The target was a response regulator transcription factor from Actinomycetes, or possibly one domain of it.

Target sequence: MSSGDGSIRVLVADDHPVVRGGLIALLETLDGVRVVGQVGTGREAVGAALAQQPDVVVMDLRMPDLDGVAATRQIRARAPGVAVLVLTMFEEDSWYRRRWRRVLAGTC

Starting minibinder, 83 residues: SNNNNLKKRVFPMSFVQLILLILVLKAAEKGEEEYKKAMKKAKKIIKKLREEYGEEAVDMSPEMFEAVVEFFRELKKKKEAEQ

The two are predicted to dock like this:
């Protein structure tokens, strides 16, 4: 289908519409990059990653329902070919970063 | 280690580092000299951010940032070859 169009296919997962729109606009400035979907929750991110099989998910950590750490864990387990860029905040405390680092370091 | 993260394809970065990634990738579209210049600037910025906010708050080192940029450049080459 469209997976052979020569573009890196990106899914954006962020629950802030203005931030999400800005990220999409920035990503679309790159030659050979196409945003194929946008979602506002971690559960939607997992579902879209499985259905769309993007090359990359840009994943915000703080989302309602299923957060970005939990969503990343599920994507790693169920769609291991999908790369995840996890967005962290300078102000987030060390236990948030320690939690997702355990997901990255651990196995499924 | 940074190599394990790259193999697992999960890259923690701040929003600023994502902007830097996009800017370096845009510079690479212009040529290798522009890429090298942008990469040098981005690594200096990341180093200063880590000094200002602490390495715990700014997870991605300049070396890991460069590895992630190269991952995307290779992915782009792969996608173009599949066209």
């Amino acid at each position: 289908m469209s997976s052979g169009d020569g573009s890196i296919r990106v899914l954006v997962a962020d629950d802030h519409p203005v931030v999400r729109g800005g990220l999409i606009a920035l990503l679309e400035t790159l030659d050979g990059v196409r945003v194929v979907g946008q979602v506002g929750t971690g559960r939607e991110a997992v579902g879209a990653a499985l259905a769309q099989q993007p090359d990359v998910v840009v994943m915000d950590l703080r989302m309602p329902d299923l957060d970005g750490v939990a969503a990343t864990r599920q994507i790693r387990a169920r769609a291991p070919g999908v790369a995840v860029l996890v967005l962290t905040m300078f102000e987030e405390d060390s236990w948030y970063r320690r939690r997702w680092r355990r997901v990255l370091a651990g196995t499924c | 280690s940074n190599n394990n993260n790259l193999k697992k394809r999960v890259f923690p970065m701040s929003f600023v580092q994502l902007i830097l990634l996009i800017l370096v990738l845009k510079a690479a579209e212009k040529g290798e000299e522009e890429y090298k210049k942008a990469m040098k600037k981005a690594k200096k910025i990341i180093k200063k951010l880590r000094e200002e906010y602490g390495e715990e708050a700014v997870d991605m080192s300049p070396e890991m940032f460069e590895a992630v940029v190269e991952f995307f450049r290779e992915l782009k080459k792969k996608k173009e070859a599949e066209q």

The site centred on the target's strand from Ala83 to Thr88. Around it lay a hydrophobic helix face (Leu23, Leu26), Phe90, Trp100, the basic Arg76, Arg97 and Arg101, and the acidic Asp31 and Asp55. All structures and outcomes here were computed, with each interface judged from a prediction and nothing measured. Every swap was made in the binder, on the best design so far, called the incumbent.

The first mutant was K8A+R9H+V10I+P12L. Binder Lys8 sat near target Arg76, Arg9 paired its backbone with target Val84, and the strand residues Val10 and Pro12 both touched target Leu104. The binder was predicted to be far looser than the incumbent. No reliable complex emerged, so the changes may have upset strand pairing, but none could be singled out.

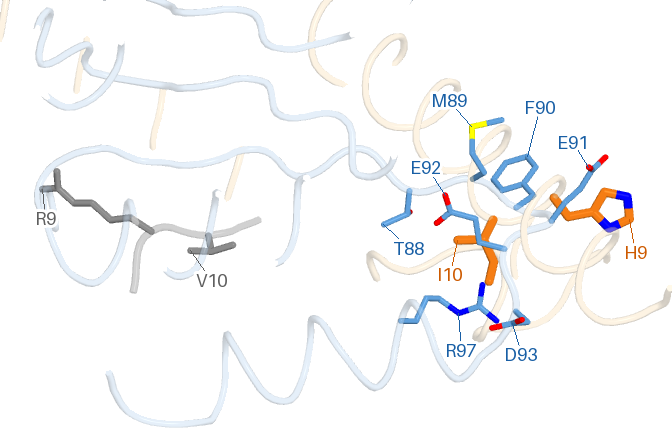
V10I and R9H laid onto the earlier pose near target Thr88, Phe90 and Arg97, with old side chains gray, new ones orange and target residues blue. Here and below, any dashes link polar atoms that lie close in one sampled model; the text goes by what most predictions agree on, which may be fewer bonds.

In V10N+E56D+L75N+E80S, binder Val10 had touched target Thr72, Arg76 and Leu104, and Leu75 had touched target Ile8. Glu56 had bonded through its backbone to target Arg97, while Glu80 only grazed the target. The modelled interaction was greatly weakened, and the binder's placement was uncertain. Putting polar asparagine into hydrophobic contacts was a plausible cause.

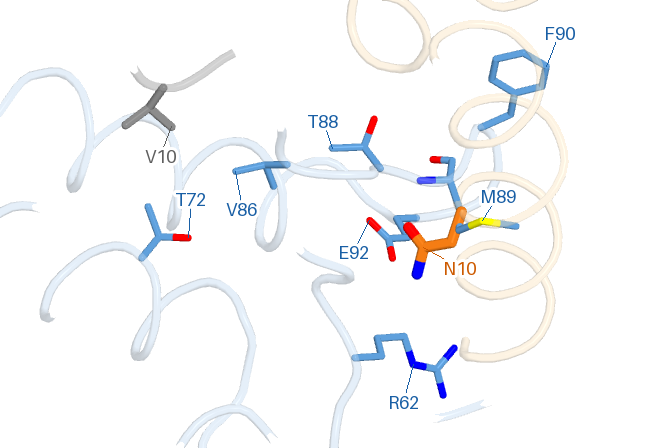
V10N laid onto the earlier pose, with target Thr72, Val86 and Thr88.

R9Q+K79H replaced Arg9, which hydrogen-bonded to the backbone of target Gly81, and Lys79, which reached from the third helix to form a salt bridge with target Asp55. The pair seemed to hurt predicted binding badly. Gln9 kept the strand pairing but lost the Gly81 bond, and His79 offered Asp55 only a hydrogen bond. Histidine is mostly uncharged, so lost electrostatic attraction may have contributed.

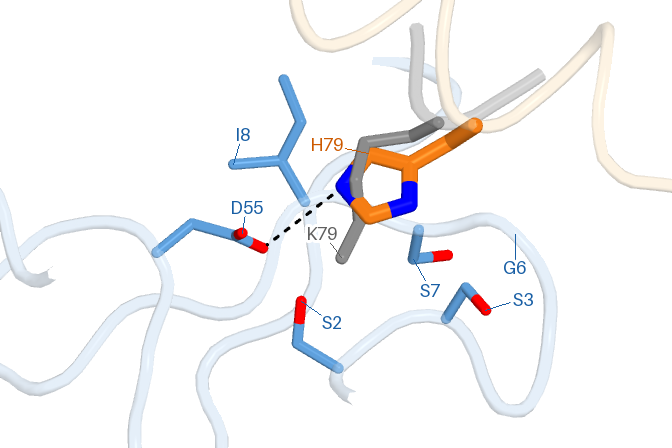
K79H with target Gly6, Ser7, Ile8 and Asp55.

F15N+K79Q changed Phe15, which rested against target Leu23 from the first helix, and again Lys79, the partner of target Asp55. This binder was expected to be much looser than the incumbent. No trustworthy pose was found. Small amides can replace neither an aromatic surface nor a positive charge, and either loss could have mattered.

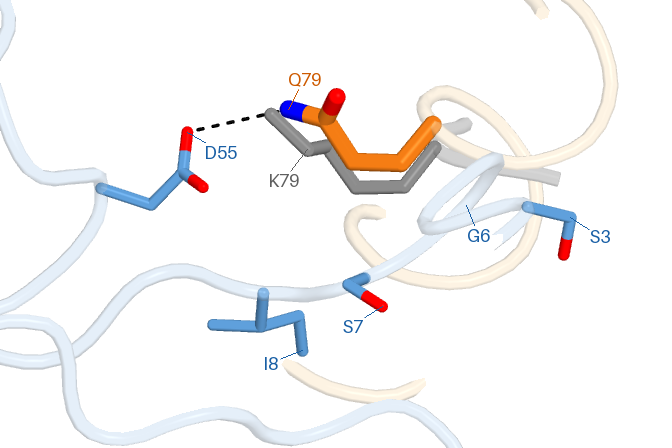
K79Q with target Ser7, Ile8 and Asp55.

L18I+L75I altered helical leucines that touched target Leu87 and Ile8, respectively. The computed interaction was weakened, and the starting design remained the incumbent. Both isoleucines kept those partners, and Ile75 also reached target Asp55, so the contacts explained little. Isoleucine branches close to the backbone and may have suited these helices less well.

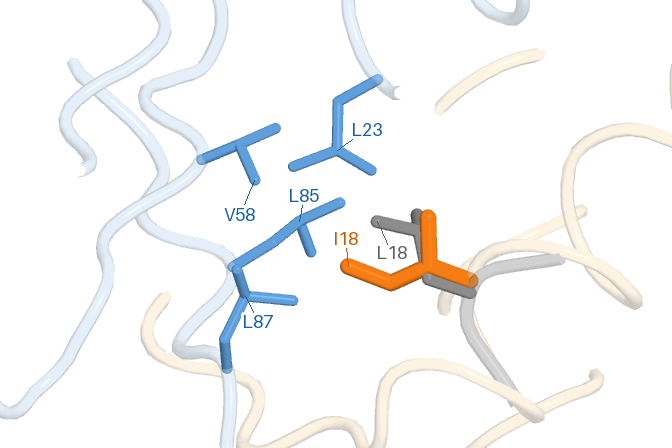
L18I with target Leu23, Leu85 and Leu87.

R9P+A57R changed Arg9, in the loop leading into the binder's strand, and Ala57, which only brushed target Met89, Phe90 and Arg97. The swaps appeared to help predicted binding, and this mutant became the incumbent. Pro9 gave up the Gly81 bond but still touched target Ala83 and paired with Val84. Arg57 bonded through its backbone to target Arg97 despite their like charges, and binder Lys7 and Lys8 gained contacts with target Pro80 and Arg76. Proline may have stiffened the strand's entrance, although neither swap was tested alone.

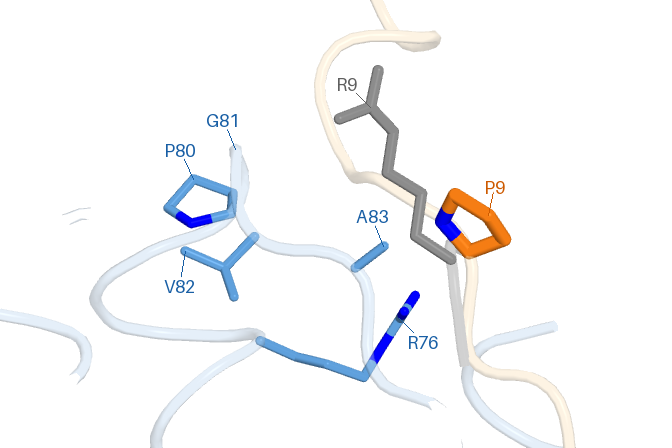
R9P with target Arg76, Pro80, Gly81 and Ala83.

In F11L+L49M+E56M+F72Y, binder Phe11 had paired with target Val84 and Val86, and both it and Phe72 had touched target Leu85. Leu49 had met target Phe90, and Glu56 had made a backbone bond to target Arg101. The prediction was a far looser binder, with no dependable pose. Shrinking one ring and adding a hydroxyl to the other might have disturbed the hydrophobic cover over Leu85.

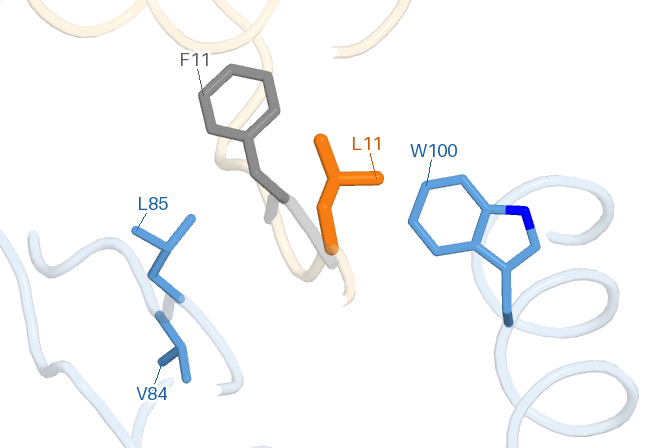
F11L with target Val84, Leu85 and Trp100.

L18I+R57Y+F72Y+K79Q replaced residues that contacted target Leu87, Arg97, Val56 and Leu85, and Asp55, in that order. The modelled interaction was severely weakened, and the binder could not be placed with confidence. L18I, F72Y and K79Q had each appeared in a poorer mutant before, but always with other swaps, so the cause stayed unresolved.

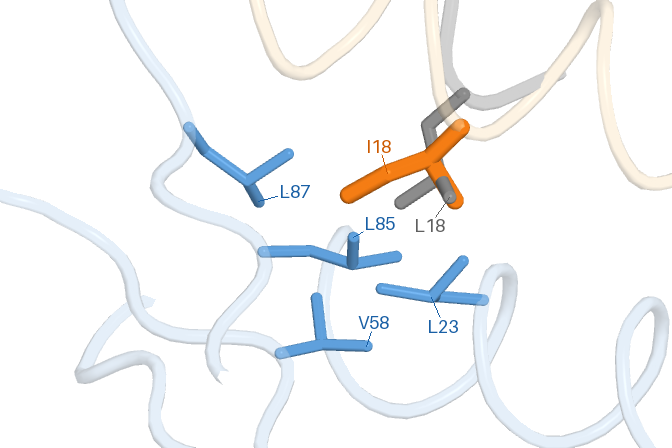
L18I laid onto the earlier pose, with target Leu23, Val58 and Leu87.

P9E+L75A removed the proline lying against target Ala83 and the leucine touching target Ile8 and Asp55. The pair seemed very harmful to predicted binding. The model settled on no clear arrangement. Glutamate would have freed the loop, while alanine would have left less surface to meet Ile8.

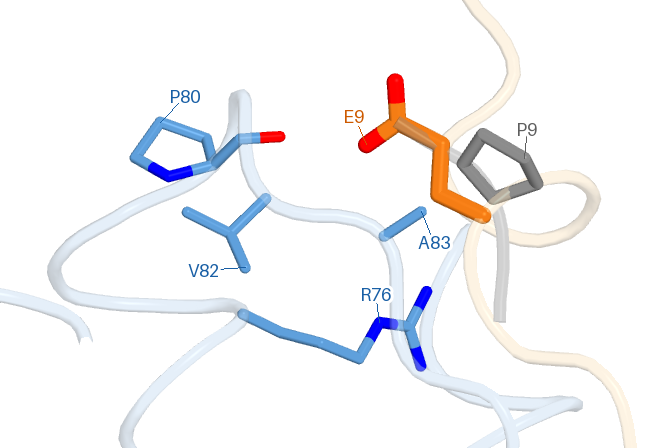
P9E with target Arg76, Pro80, Val82 and Ala83.

S14V+F15I+R57V+E80K changed Ser14, beside target Phe90, and Arg57, bonded to target Arg97. Phe15 and Glu80 made only glancing contacts in this incumbent. The binder was computed to be far looser. Without a credible pose the reason was unclear, though adjacent branched residues may have strained the turn from strand to helix.

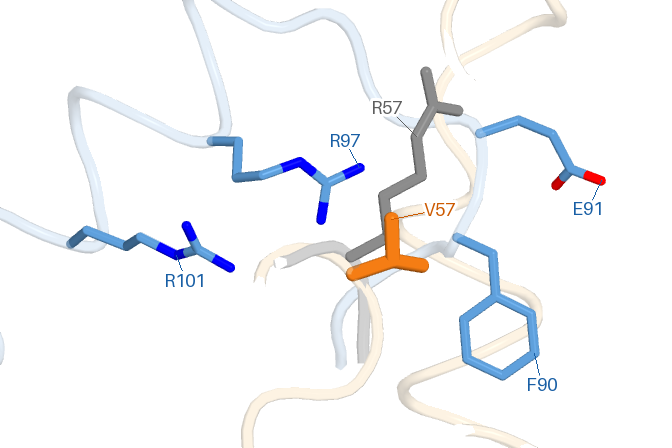
R57V laid onto the earlier pose, with target Phe90, Glu91, Arg97 and Arg101.

In K8D+P12V+L21V+L75I, binder Lys8 had lain along target Pro80 to Ala83, and Pro12 had touched target Trp100 and Leu104. Leu21 had skimmed target Leu85, and Leu75 had met target Ile8 and Asp55. The predicted interaction was greatly weakened. Ile75 kept its partners, Val12 kept only Trp100, and Val21 drew away. Asp8 lost the backbone pairing with Pro80 and the contacts with Val82 and Ala83, and binder Lys7 also left Pro80. A frayed entrance to the strand was one possible explanation.

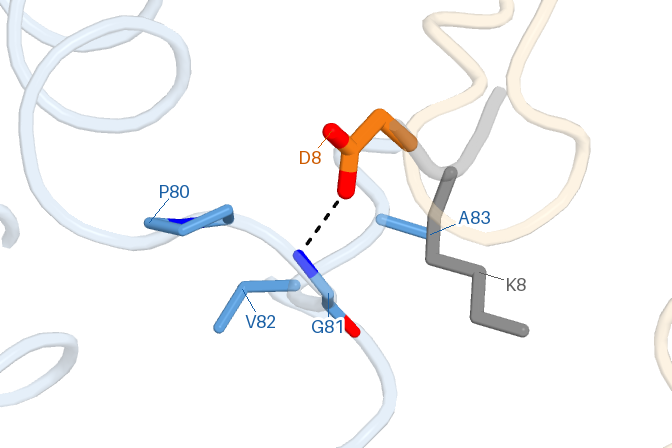
K8D with target Pro80, Gly81, Val82 and Ala83.

P12V+I22V+E29R+V68A revisited Pro12, next to target Trp100 and Leu104. It also changed Ile22, against target Leu26, Leu27 and Leu30; Glu29, close to the like-charged target Asp31; and Val68, marginally near target Leu85. The combination seemed to improve predicted binding and became the incumbent. Arg29 formed a salt bridge with Asp31, and turning repulsion into attraction was the most obvious likely benefit, though it was not isolated. Val12, Val22 and Ala68 each touched less of the target, while binder Phe15 and Leu18 gained contacts with target Leu87 and Leu26. Since P12V also appeared here, it was unlikely to explain the previous decline alone.

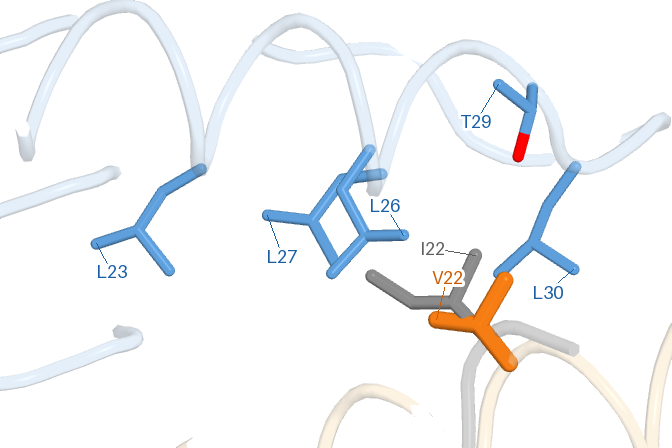
I22V with target Leu23, Leu26, Leu27 and Leu30.

L49M+K79Y replaced the leucine beside target Phe90 and the lysine paired with target Asp55. The binder was predicted to be looser than the incumbent. Met49 still reached Phe90, but Tyr79 traded the salt bridge for a hydrogen bond, and binder Phe15 lost target Val19 and Leu87. As with histidine and glutamine, the missing charge at position 79 may have contributed.

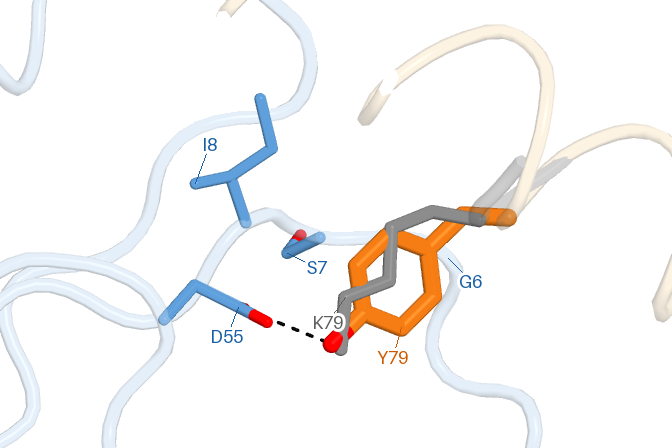
K79Y with target Gly6, Ser7, Ile8 and Asp55.

L49A+L75A shortened the leucines that met target Phe90 and target Ile8 and Asp55. The computed interaction was much weakened. Ala49 no longer reached the target and Ala75 kept only Ile8, while binder Lys79 lost Ile8 and Arg57 lost its bond to target Arg97. The leucines probably supplied hydrophobic bulk that also supported their neighbours.

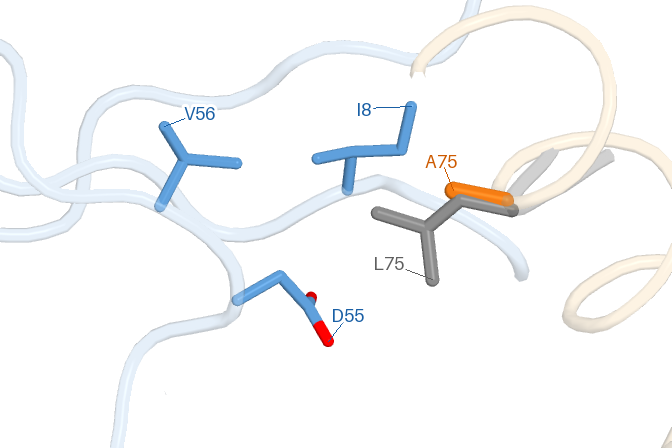
L75A with target Ile8, Asp55 and Val56.

V12L+R29H changed Val12, against target Trp100, and Arg29, the partner of target Asp31. The pair seemed neutral for predicted binding, so the incumbent stayed. Leu12 added contacts with target Val86 and Thr88. His29 lost the salt bridge, but binder Lys76 formed one with Asp31 instead. Gains and losses may have cancelled.

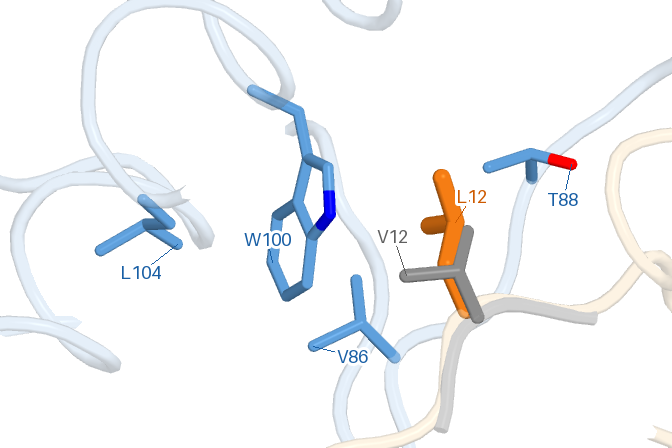
V12L with target Val86, Thr88, Trp100 and Leu104.

D59E+E80D lengthened Asp59, which bridged target Arg97 and Arg101 and touched Trp100, and shortened Glu80, which just grazed target Gly6. The binder was expected to be on par with the incumbent and was not carried forward. Glu59 kept only the Arg101 salt bridge, Asp80 made no lasting contact, and nearby backbone bonds to Arg97 disappeared. Keeping an acid by Arg101 may have been enough.

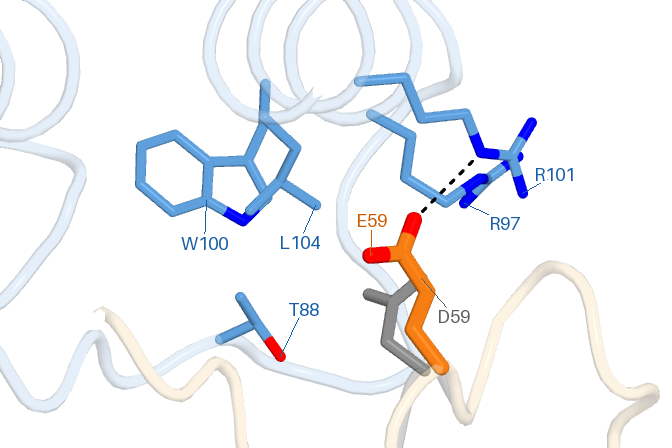
D59E with target Arg97, Trp100 and Arg101.

F11Y+R57E changed Phe11, paired with target Val84 and Val86, and Arg57, whose backbone bonded to target Arg97. The modelled interaction was weakened. Tyr11 preserved the pairing and Glu57 gained a salt bridge with Arg97, but the backbone bond went, and binder Phe15 lost target Val19 and Leu87. The new charge pair may not have repaid the poorer packing or the added hydroxyl.

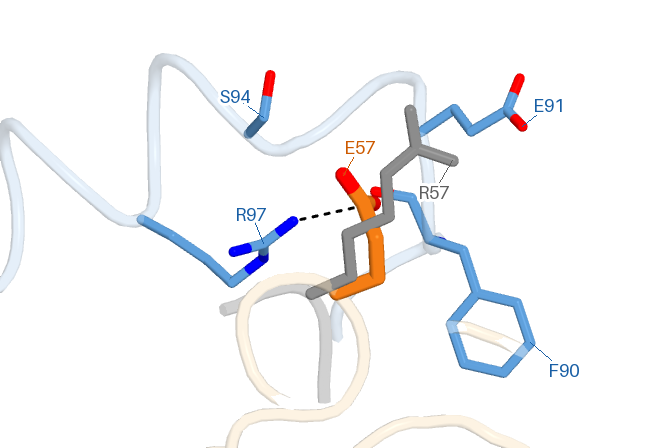
R57E with target Phe90, Glu91, Ser94 and Arg97.

The best design overall carried R9P+A57R and P12V+I22V+E29R+V68A, and was predicted to bind far better than the start, with a confidently modelled interface.

Final sequence: SNNNNLKKPVFVMSFVQLILLVLVLKAARKGEEEYKKAMKKAKKIIKKLREEYGEERVDMSPEMFEAAVEFFRELKKKKEAEQ

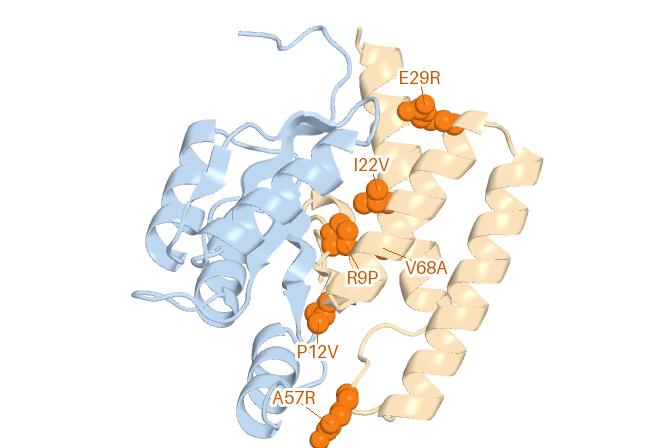
The final complex, with the target pale blue, the binder pale orange and side chains that differ from the start as orange spheres.

The predictions favored a binder that paired residues 9, 11 and 13 with the backbone of target Val84, Val86 and Thr88. Lys8 and Pro9 led into that strand, followed by hydrophobic residues at 10 to 13, with valine or leucine at 12 facing target Trp100. Binder Phe15, Leu18, Val22 and Leu25 covered the target's leucine-rich face, Leu49, Tyr53 and Val58 surrounded target Phe90, and Phe72 and Leu75 met target Leu85 and Ile8.

At the edges, the models favored lysine at 79 for target Asp55, a positive residue near target Asp31, and an acid at 59 for target Arg101. Arg57 served through a backbone bond to target Arg97, and simple charge matching there brought no gain in the mutant that tested it. The predictions argued against removing the charge at 79, replacing Leu75, or putting small or polar residues into the hydrophobic contacts. Because every mutant combined swaps, these preferences remained inferences about individual positions.